The target is a lipocalin-like domain-containing protein from Bacteroidota, possibly represented here by a single domain. Its binding site combines hydrophobic strand residues with charged and polar helices and loops.

Target sequence: MTKNRIISFVILITGLFSCANNQAPKKQLIGKWTMTKVYDGEKDITNKMNPKNNRWIKFNRNGSFESDGDPHGYNDGNWELDPEKLILFLDSKLEGDDSEWKIAFDGNTTIWTGIGTPRQERFKLIHKKIE

Starting nanobody: EVQLLESGGGLVQPGGSLRLSCAASGRPFSEFYVAWFRQAPGKERELVSEITIGGSTDYADSVKGRFTISRDNSKNTLYLQMNSLKPEDTAVYYCNALRLLHFSVLEYWGQGTLVTVSS

Here is the predicted structure of the unmutated complex.
């Protein structure tokens, strides 16, 4: 039993670690994030895309999101994260405002890279977690 | 609901000039990241010039020094001034616009305008 429970505990930790790995990016994304930088390739375009430094997005455990800030104002909908590919899907209630982003985590910072055409893939958003 | 309408194409001799226009409707032009593309017969569509959201301009190497992209926000219009035209500039020219919403990049295309450079 102790040998099997230690193996089961290691398997359980490995299983929990695998489950936590599959859910860990989702758990890490849950919370409130401010947009700190926006890039078009190497060019910093933050002053156009976040002119008042007040854009934020919040991811809720129930799968909803909301965001606000200038110039675009309030937006909400549903989100989903592919935990293995790290692709974030935003399904906005606003028609035509759905999006997909490749996410990279660096501590309390996320880097969002556009998906699709070469022009779309030039865009990067940087967010920092605040809640 | 965004529409792009090109005009100004036509037949011109080598060395000549043309000015293309693209009128945008449905949304303020300042919301657009705008570009001109072209497609020559039997070739893939290629980027000719763009104005980035930051306002800087960029050109394909084949047109640098000959073409000038500009826009007039009061008229909701994008322009392409084409000088020193060559036969290899013969193509259908397309207006392209990206509208950035909260987190999406919406792409719009015009119908195209034909430019023929022939002696």
């Amino acid at each position: 039993m102790t040998k099997n429970r230690i193996i089961s505990f290691v398997i359980l930790i490995t299983g929990l670690f695998s489950c936590a790995n599959n859910q860990a990016p989702k758990k890490q994304l849950i919370g409130k994030w401010t947009m700190t930088k926006v890039y078009d390739g190497e060019k910093d375009i933050t002053n156009k895309m976040n002119p008042k430094n007040n854009r934020w997005i919040k991811f809720n455990r129930n799968g909803s999101f909301e965001s606000d800030g200038d110039p675009h104002g309030y937006n909400d909908g549903n989100w989903e994260l592919d935990p293995e590919k790290l692709i974030l899907f935003l399904d906005s209630k606003l028609e035509g405002d759905d999006s997909e982003w490749k996410i990279a985590f660096d501590g309390n910072t996320t880097i969002w890279t556009g998906i699709g055409t070469p022009r779309q893939e030039r865009f990067k958003l940087i967010h920092k977690k605040i809640e | 609901e965004v529409q792009l309408l090109e005009s100004g194409g036509g037949l011109v001799q080598p060395g000549g000039s043309l000015r293309l226009s693209c009128a945008a409707s449905g949304r303020p032009f300042s919301e657009f990241y705008v570009a001109w593309f072209r497609q020559a017969p039997g070739k893939e569509r290629e980027l000719v010039s763009e104005i980035t959201i930051g306002g800087s301009t960029d050109y394909a190497d084949s047109v640098k020094g000959r073409f000038t992209i500009s826009r007039d926000n009061s008229k909701n219009t994008l322009y392409l001034q084409m000088n020193s035209l060559k036969p290899e500039d013969t193509a259908v020219y397309y207006c392209n616009a990206l509208r950035l919403l909260h987190f999406s990049v919406l792409e719009y295309w015009g119908q195209g305008t034909l430019v023929t450079v022939s002696s």

Numbering is sequential along each chain, with no antibody scheme applied. All structures and binding effects are computational predictions, not measurements. Each mutant is built on, and compared with, the incumbent, the best design so far. Mutations are all in the binder, and target residues are labelled as such.

The first mutant has arginine in place of Leu101 in CDR3, and predicted affinity is about unchanged. Leucine rests against target Asp97, whereas arginine forms a salt bridge with it and packs on target His72. Binder Tyr33 meanwhile loses contact with target Arg119 and Arg122, possibly offsetting the gain. The starting design remains the incumbent.

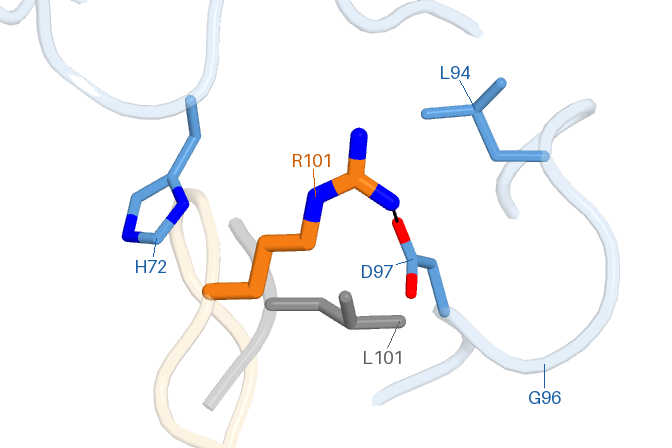
Arginine in place of Leu101 near target His72 and Asp97, with the old side chain gray, the new one orange and target residues blue. Here and below, any dashes link polar atoms that lie close in one sampled model; some don't hold up in repeat predictions, and the text doesn't count them.

With threonine in place of Ala35 in CDR1, predicted affinity falls. Alanine only grazes target Arg119, and the mutant cannot be placed with confidence. A branched side chain may fit poorly here, and alanine stays.

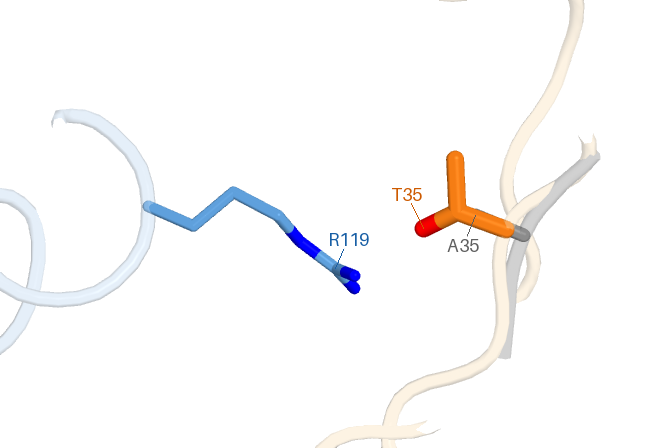
Threonine in place of Ala35, overlaid on the earlier pose, with target Arg119.

A mutant with alanine in place of Val34, tyrosine in place of His102 and histidine in place of Ser104 is a poorer predicted binder. Val34 scarcely meets the target, but His102 and Ser104 both hydrogen-bond to target Asp97, and His102 also bonds to the target's His72–Tyr74 backbone. Larger side chains may disrupt this network, although no reliable pose is available to show it.

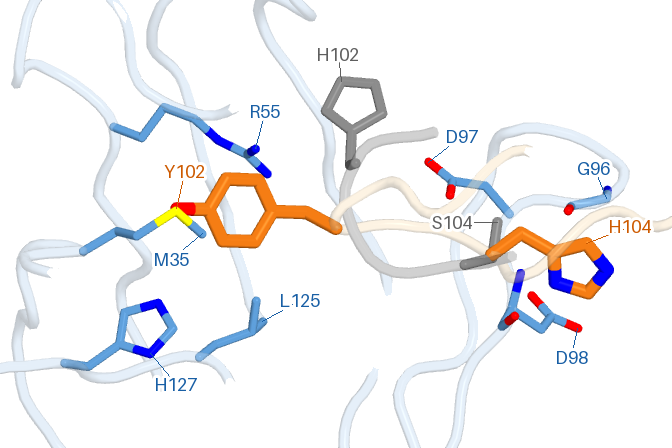
Tyrosine in place of His102 and histidine in place of Ser104, overlaid on the earlier pose, near target Arg55 and Asp97.

Isoleucine in place of Gly54 in CDR2, together with histidine in place of Phe103 in CDR3, is superior by the score. Glycine offers almost no contact, whereas isoleucine packs on target Ile45. Histidine retains phenylalanine's packing on target Ile57, Leu90 and Trp112 and its backbone hydrogen bonds to target Ser99 and Trp101, and adds a hydrogen bond to target His127. A polar ring plausibly suits this partly polar pocket, but either mutation could account for the gain. Both enter the incumbent.

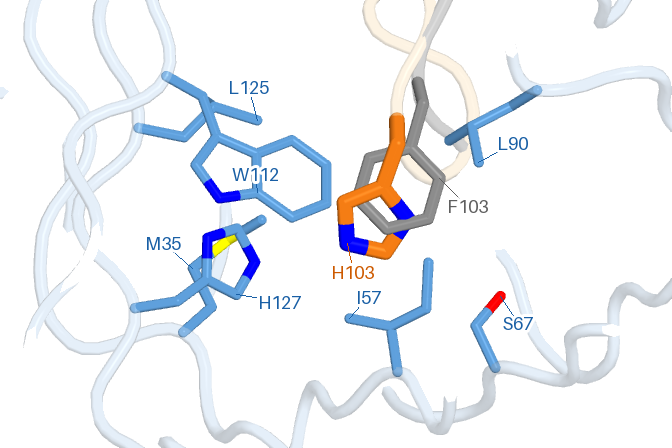
Histidine in place of Phe103, among target Ile57, Leu90, Trp112 and His127.

On this background, arginine in place of Leu101 is predicted to bind more tightly and is carried forward. Leucine only packs on target His72 and Asp97. Arginine keeps the His72 packing, hydrogen-bonds to that residue's backbone and pairs with the Asp97 carboxylate. The backbone bond, absent from the first mutant, may explain why the same mutation now helps.

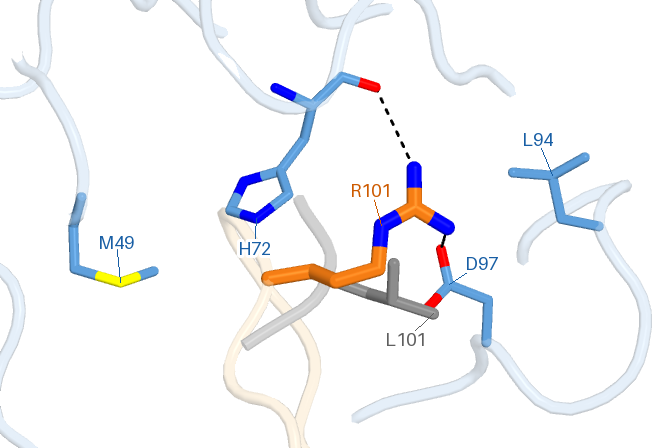
Arginine in place of Leu101, with target Met49, His72, Leu94 and Asp97.

With serine in place of Leu100, arginine in place of Val105 and threonine in place of Glu107, predicted affinity falls sharply. In the incumbent, Leu100 and Val105 cover target Phe123, and Glu107 forms a salt bridge with target Arg119. The mutant's pose is uncertain, but removing nonpolar cover and a charge pair together is a likely cause.

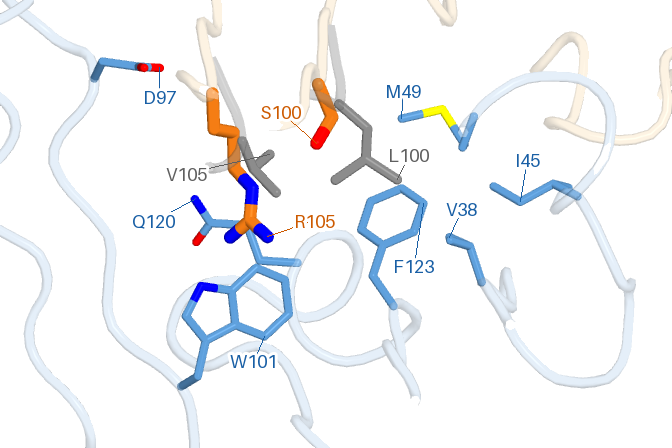
Serine in place of Leu100 and arginine in place of Val105, overlaid on the earlier pose, near target Met49, Gln120 and Phe123.

Aspartate in place of Ser56, glycine in place of His102 and leucine in place of Val105 give a far better predicted binder, which becomes the incumbent. Aspartate gives up serine's hydrogen bond to target Lys43. Glycine trades histidine's contacts with target Arg55 for a backbone hydrogen bond to target His72. Leucine keeps valine's packing on target Gln120 and Phe123 and also reaches target Trp101. Fuller hydrophobic packing and a more flexible CDR3 may both contribute, but their effects cannot be separated.

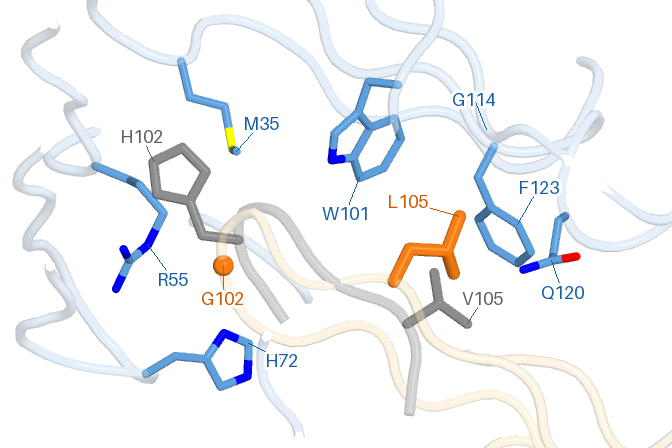
Glycine in place of His102 and leucine in place of Val105, with target Arg55, His72, Trp101 and Phe123.

A mutant carrying asparagine in place of Tyr33, histidine in place of Gly102 and phenylalanine in place of Glu107 is much less likely to bind, by the model. Position 33 loses its backbone bond to target Arg119, and position 107 its hydrogen bond to target Thr117. Histidine packs on target His72 and Asn75, but binder Ile53 and Leu100 leave target Phe123. The new contacts apparently do not repay these losses.

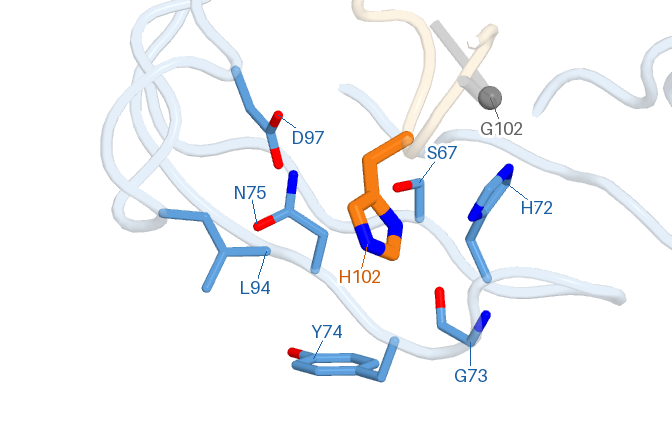
Histidine in place of Gly102, beside target His72, Gly73 and Asn75.

With isoleucine in place of Arg99 and histidine in place of Gly102, the design is inferior by the score. Arginine bonds to the backbone of target Gly96 and forms a salt bridge with target Asp97, neither of which an isoleucine side chain can do. Histidine again adds contacts around target His72 while Ile53 and Leu100 lose target Phe123, so either mutation may be responsible.

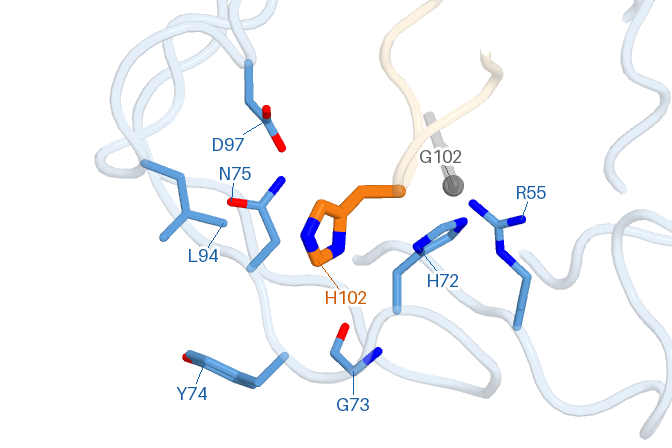
Histidine in place of Gly102, with target Arg55, His72, Asn75 and Leu94.

Predicted affinity drops steeply with arginine in place of Leu98, histidine in place of Gly102 and aspartate in place of Leu105. Both leucines pack on target Gln120 and Phe123 in the incumbent. No dependable pose emerges, but charges would be costly to bury there, and Arg98 could repel target Arg119.

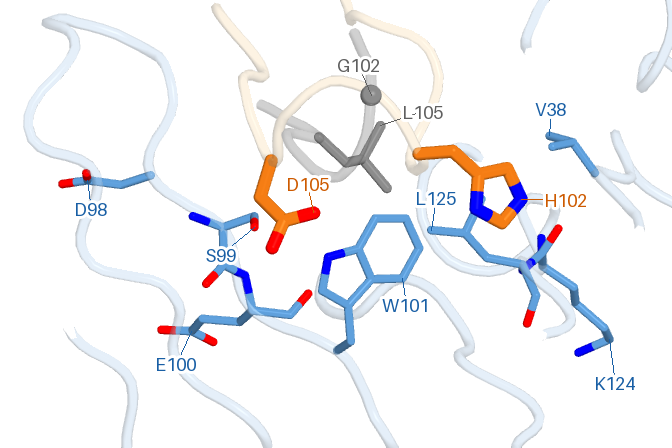
Histidine in place of Gly102 and aspartate in place of Leu105, overlaid on the earlier pose, near target Asp98 and Trp101.

Alanine in place of Ser104 is about level by the score, and serine is kept. Alanine loses the hydrogen bonds to the backbone of target Asp97 and Asp98 but still packs on Asp97. Those bonds therefore seem dispensable.

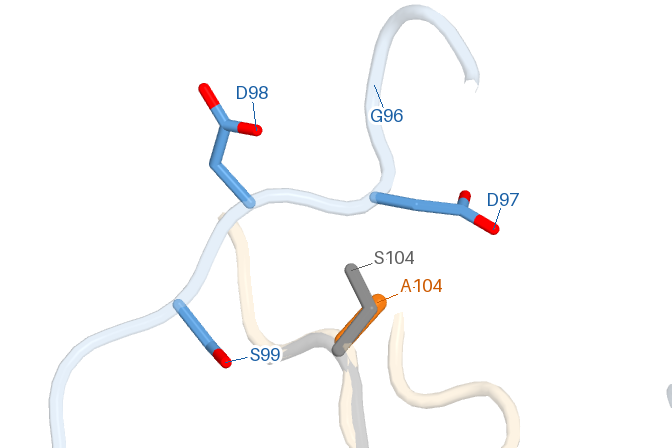
Alanine in place of Ser104, beside target Asp97 and Asp98.

A mutant with tyrosine in place of Asp56 and methionine in place of Arg99 is predicted to bind more weakly. Position 56 contributes little contact before or after. Methionine, like isoleucine earlier, gives up the bonds to target Gly96 and Asp97 and only brushes target His72. This again suggests that the acidic loop favors a positive partner.

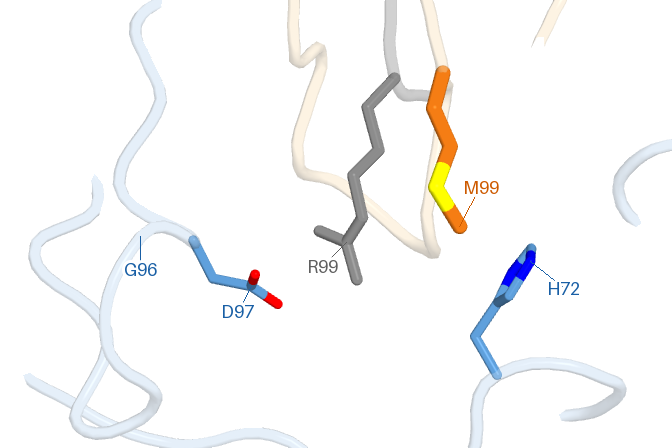
Methionine in place of Arg99, with target His72, Gly96 and Asp97.

Lysine in place of Ala35, arginine in place of Ser104 and glutamine in place of Leu105 make a far poorer predicted binder. Its placement is unreliable. Long, charged side chains may crowd the small sites beside target Arg119 and Asp97, and glutamine is a polar substitute for leucine's packing on target Trp101 and Phe123.

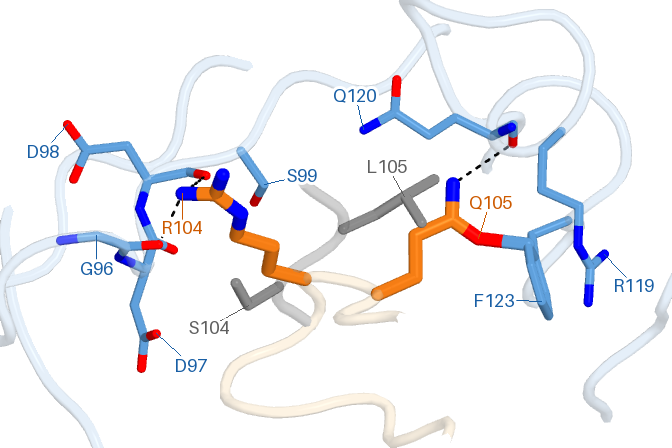
Glutamine in place of Leu105 and arginine in place of Ser104, with target Asp97, Gln120 and Phe123.

With leucine in place of Gly102 and aspartate in place of Glu107, the mutant is greatly inferior by the score. Leucine packs on target His72 and Asn75, but glycine's backbone bond is lost, as is the bond from Arg99 to target Gly96. Aspartate keeps glutamate's charge yet seems too short to hydrogen-bond to target Thr117.

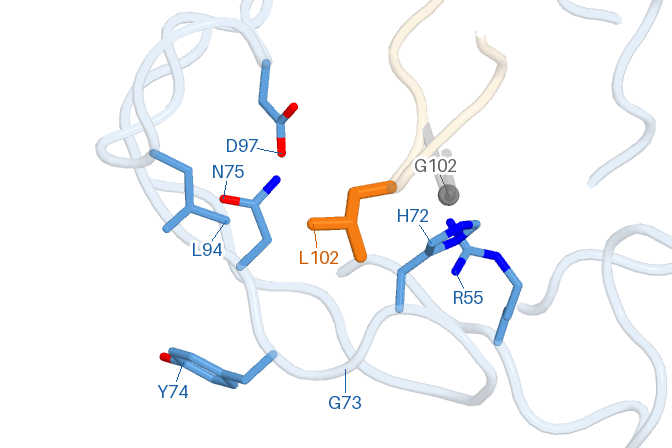
Leucine in place of Gly102, with target Arg55, His72 and Asn75.

Aspartate in place of Arg27, asparagine in place of Glu50 and tyrosine in place of Ala97 lower predicted affinity. None of the new side chains holds a stable contact. Arg27's bond to the backbone of target Glu95 disappears, as do Glu50's salt bridges with target Arg119 and Arg122. Lost charge complementarity is a plausible cause, though tyrosine's bulk may also matter.

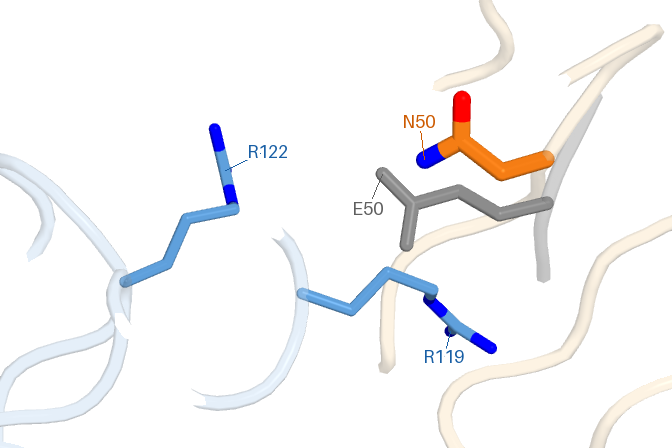
Asparagine in place of Glu50, with target Arg119 and Arg122.

A mutant with valine in place of Ile53, serine in place of Ile54 and leucine in place of His103 is less likely to bind, by the model. Valine loses packing on target Lys48, and serine on target Ile45. Leucine still occupies the pocket at target Ile57 and Trp112 but cannot reproduce histidine's hydrogen bonds to target Ser67 and His127. Both kinds of loss may contribute.

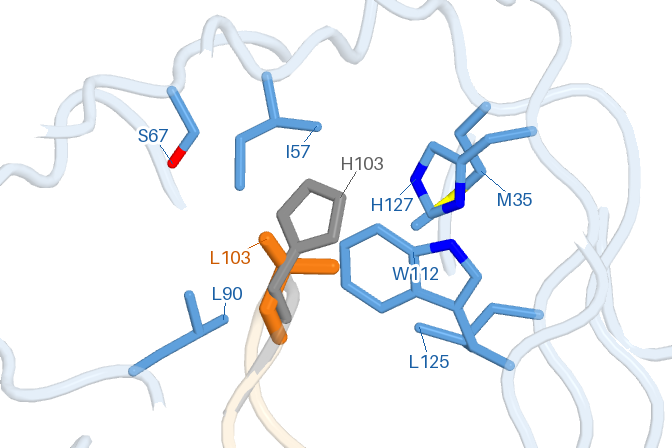
Leucine in place of His103, among target Ile57, Ser67, Trp112 and His127.

The best design overall thus carries Ile54, Asp56, Arg101, Gly102, His103 and Leu105. It is a far better predicted binder than the starting nanobody, although its interface is modelled with only moderate confidence.

Final design: EVQLLESGGGLVQPGGSLRLSCAASGRPFSEFYVAWFRQAPGKERELVSEITIIGDTDYADSVKGRFTISRDNSKNTLYLQMNSLKPEDTAVYYCNALRLRGHSLLEYWGQGTLVTVSS

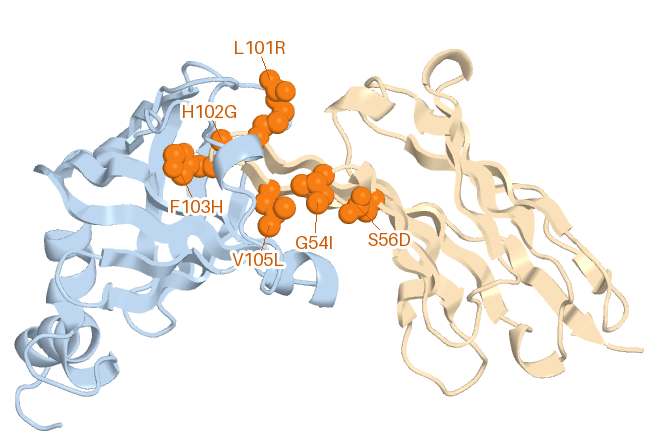
The final complex, with the target pale blue, the binder pale orange and side chains that differ from the start as orange spheres.

For this target, the predictions favor an interface carried mainly by CDR3. Leucines at binder positions 98, 100 and 105 cover the surface around target Phe123, and histidine at 103 combines packing with hydrogen bonds in the Ile57–Trp112 pocket. In CDR2, isoleucines at 53 and 54 cover target Ile45. Around this core, the preferred binder residues are Arg99 facing target Asp97, Arg101 against target His72, Glu50 opposite target Arg119 and Arg122, and Glu107 reaching target Thr117.

The predictions also favor small residues at binder positions 35, 102 and 104. They argue against bulk there, against polar or charged replacements for the leucines, and against removing the charges at 50 and 99. Most of these preferences are inferred from combined mutations. Single mutants support only alanine over threonine at 35, the tolerance of alanine at 104, and a background-dependent benefit of arginine at 101.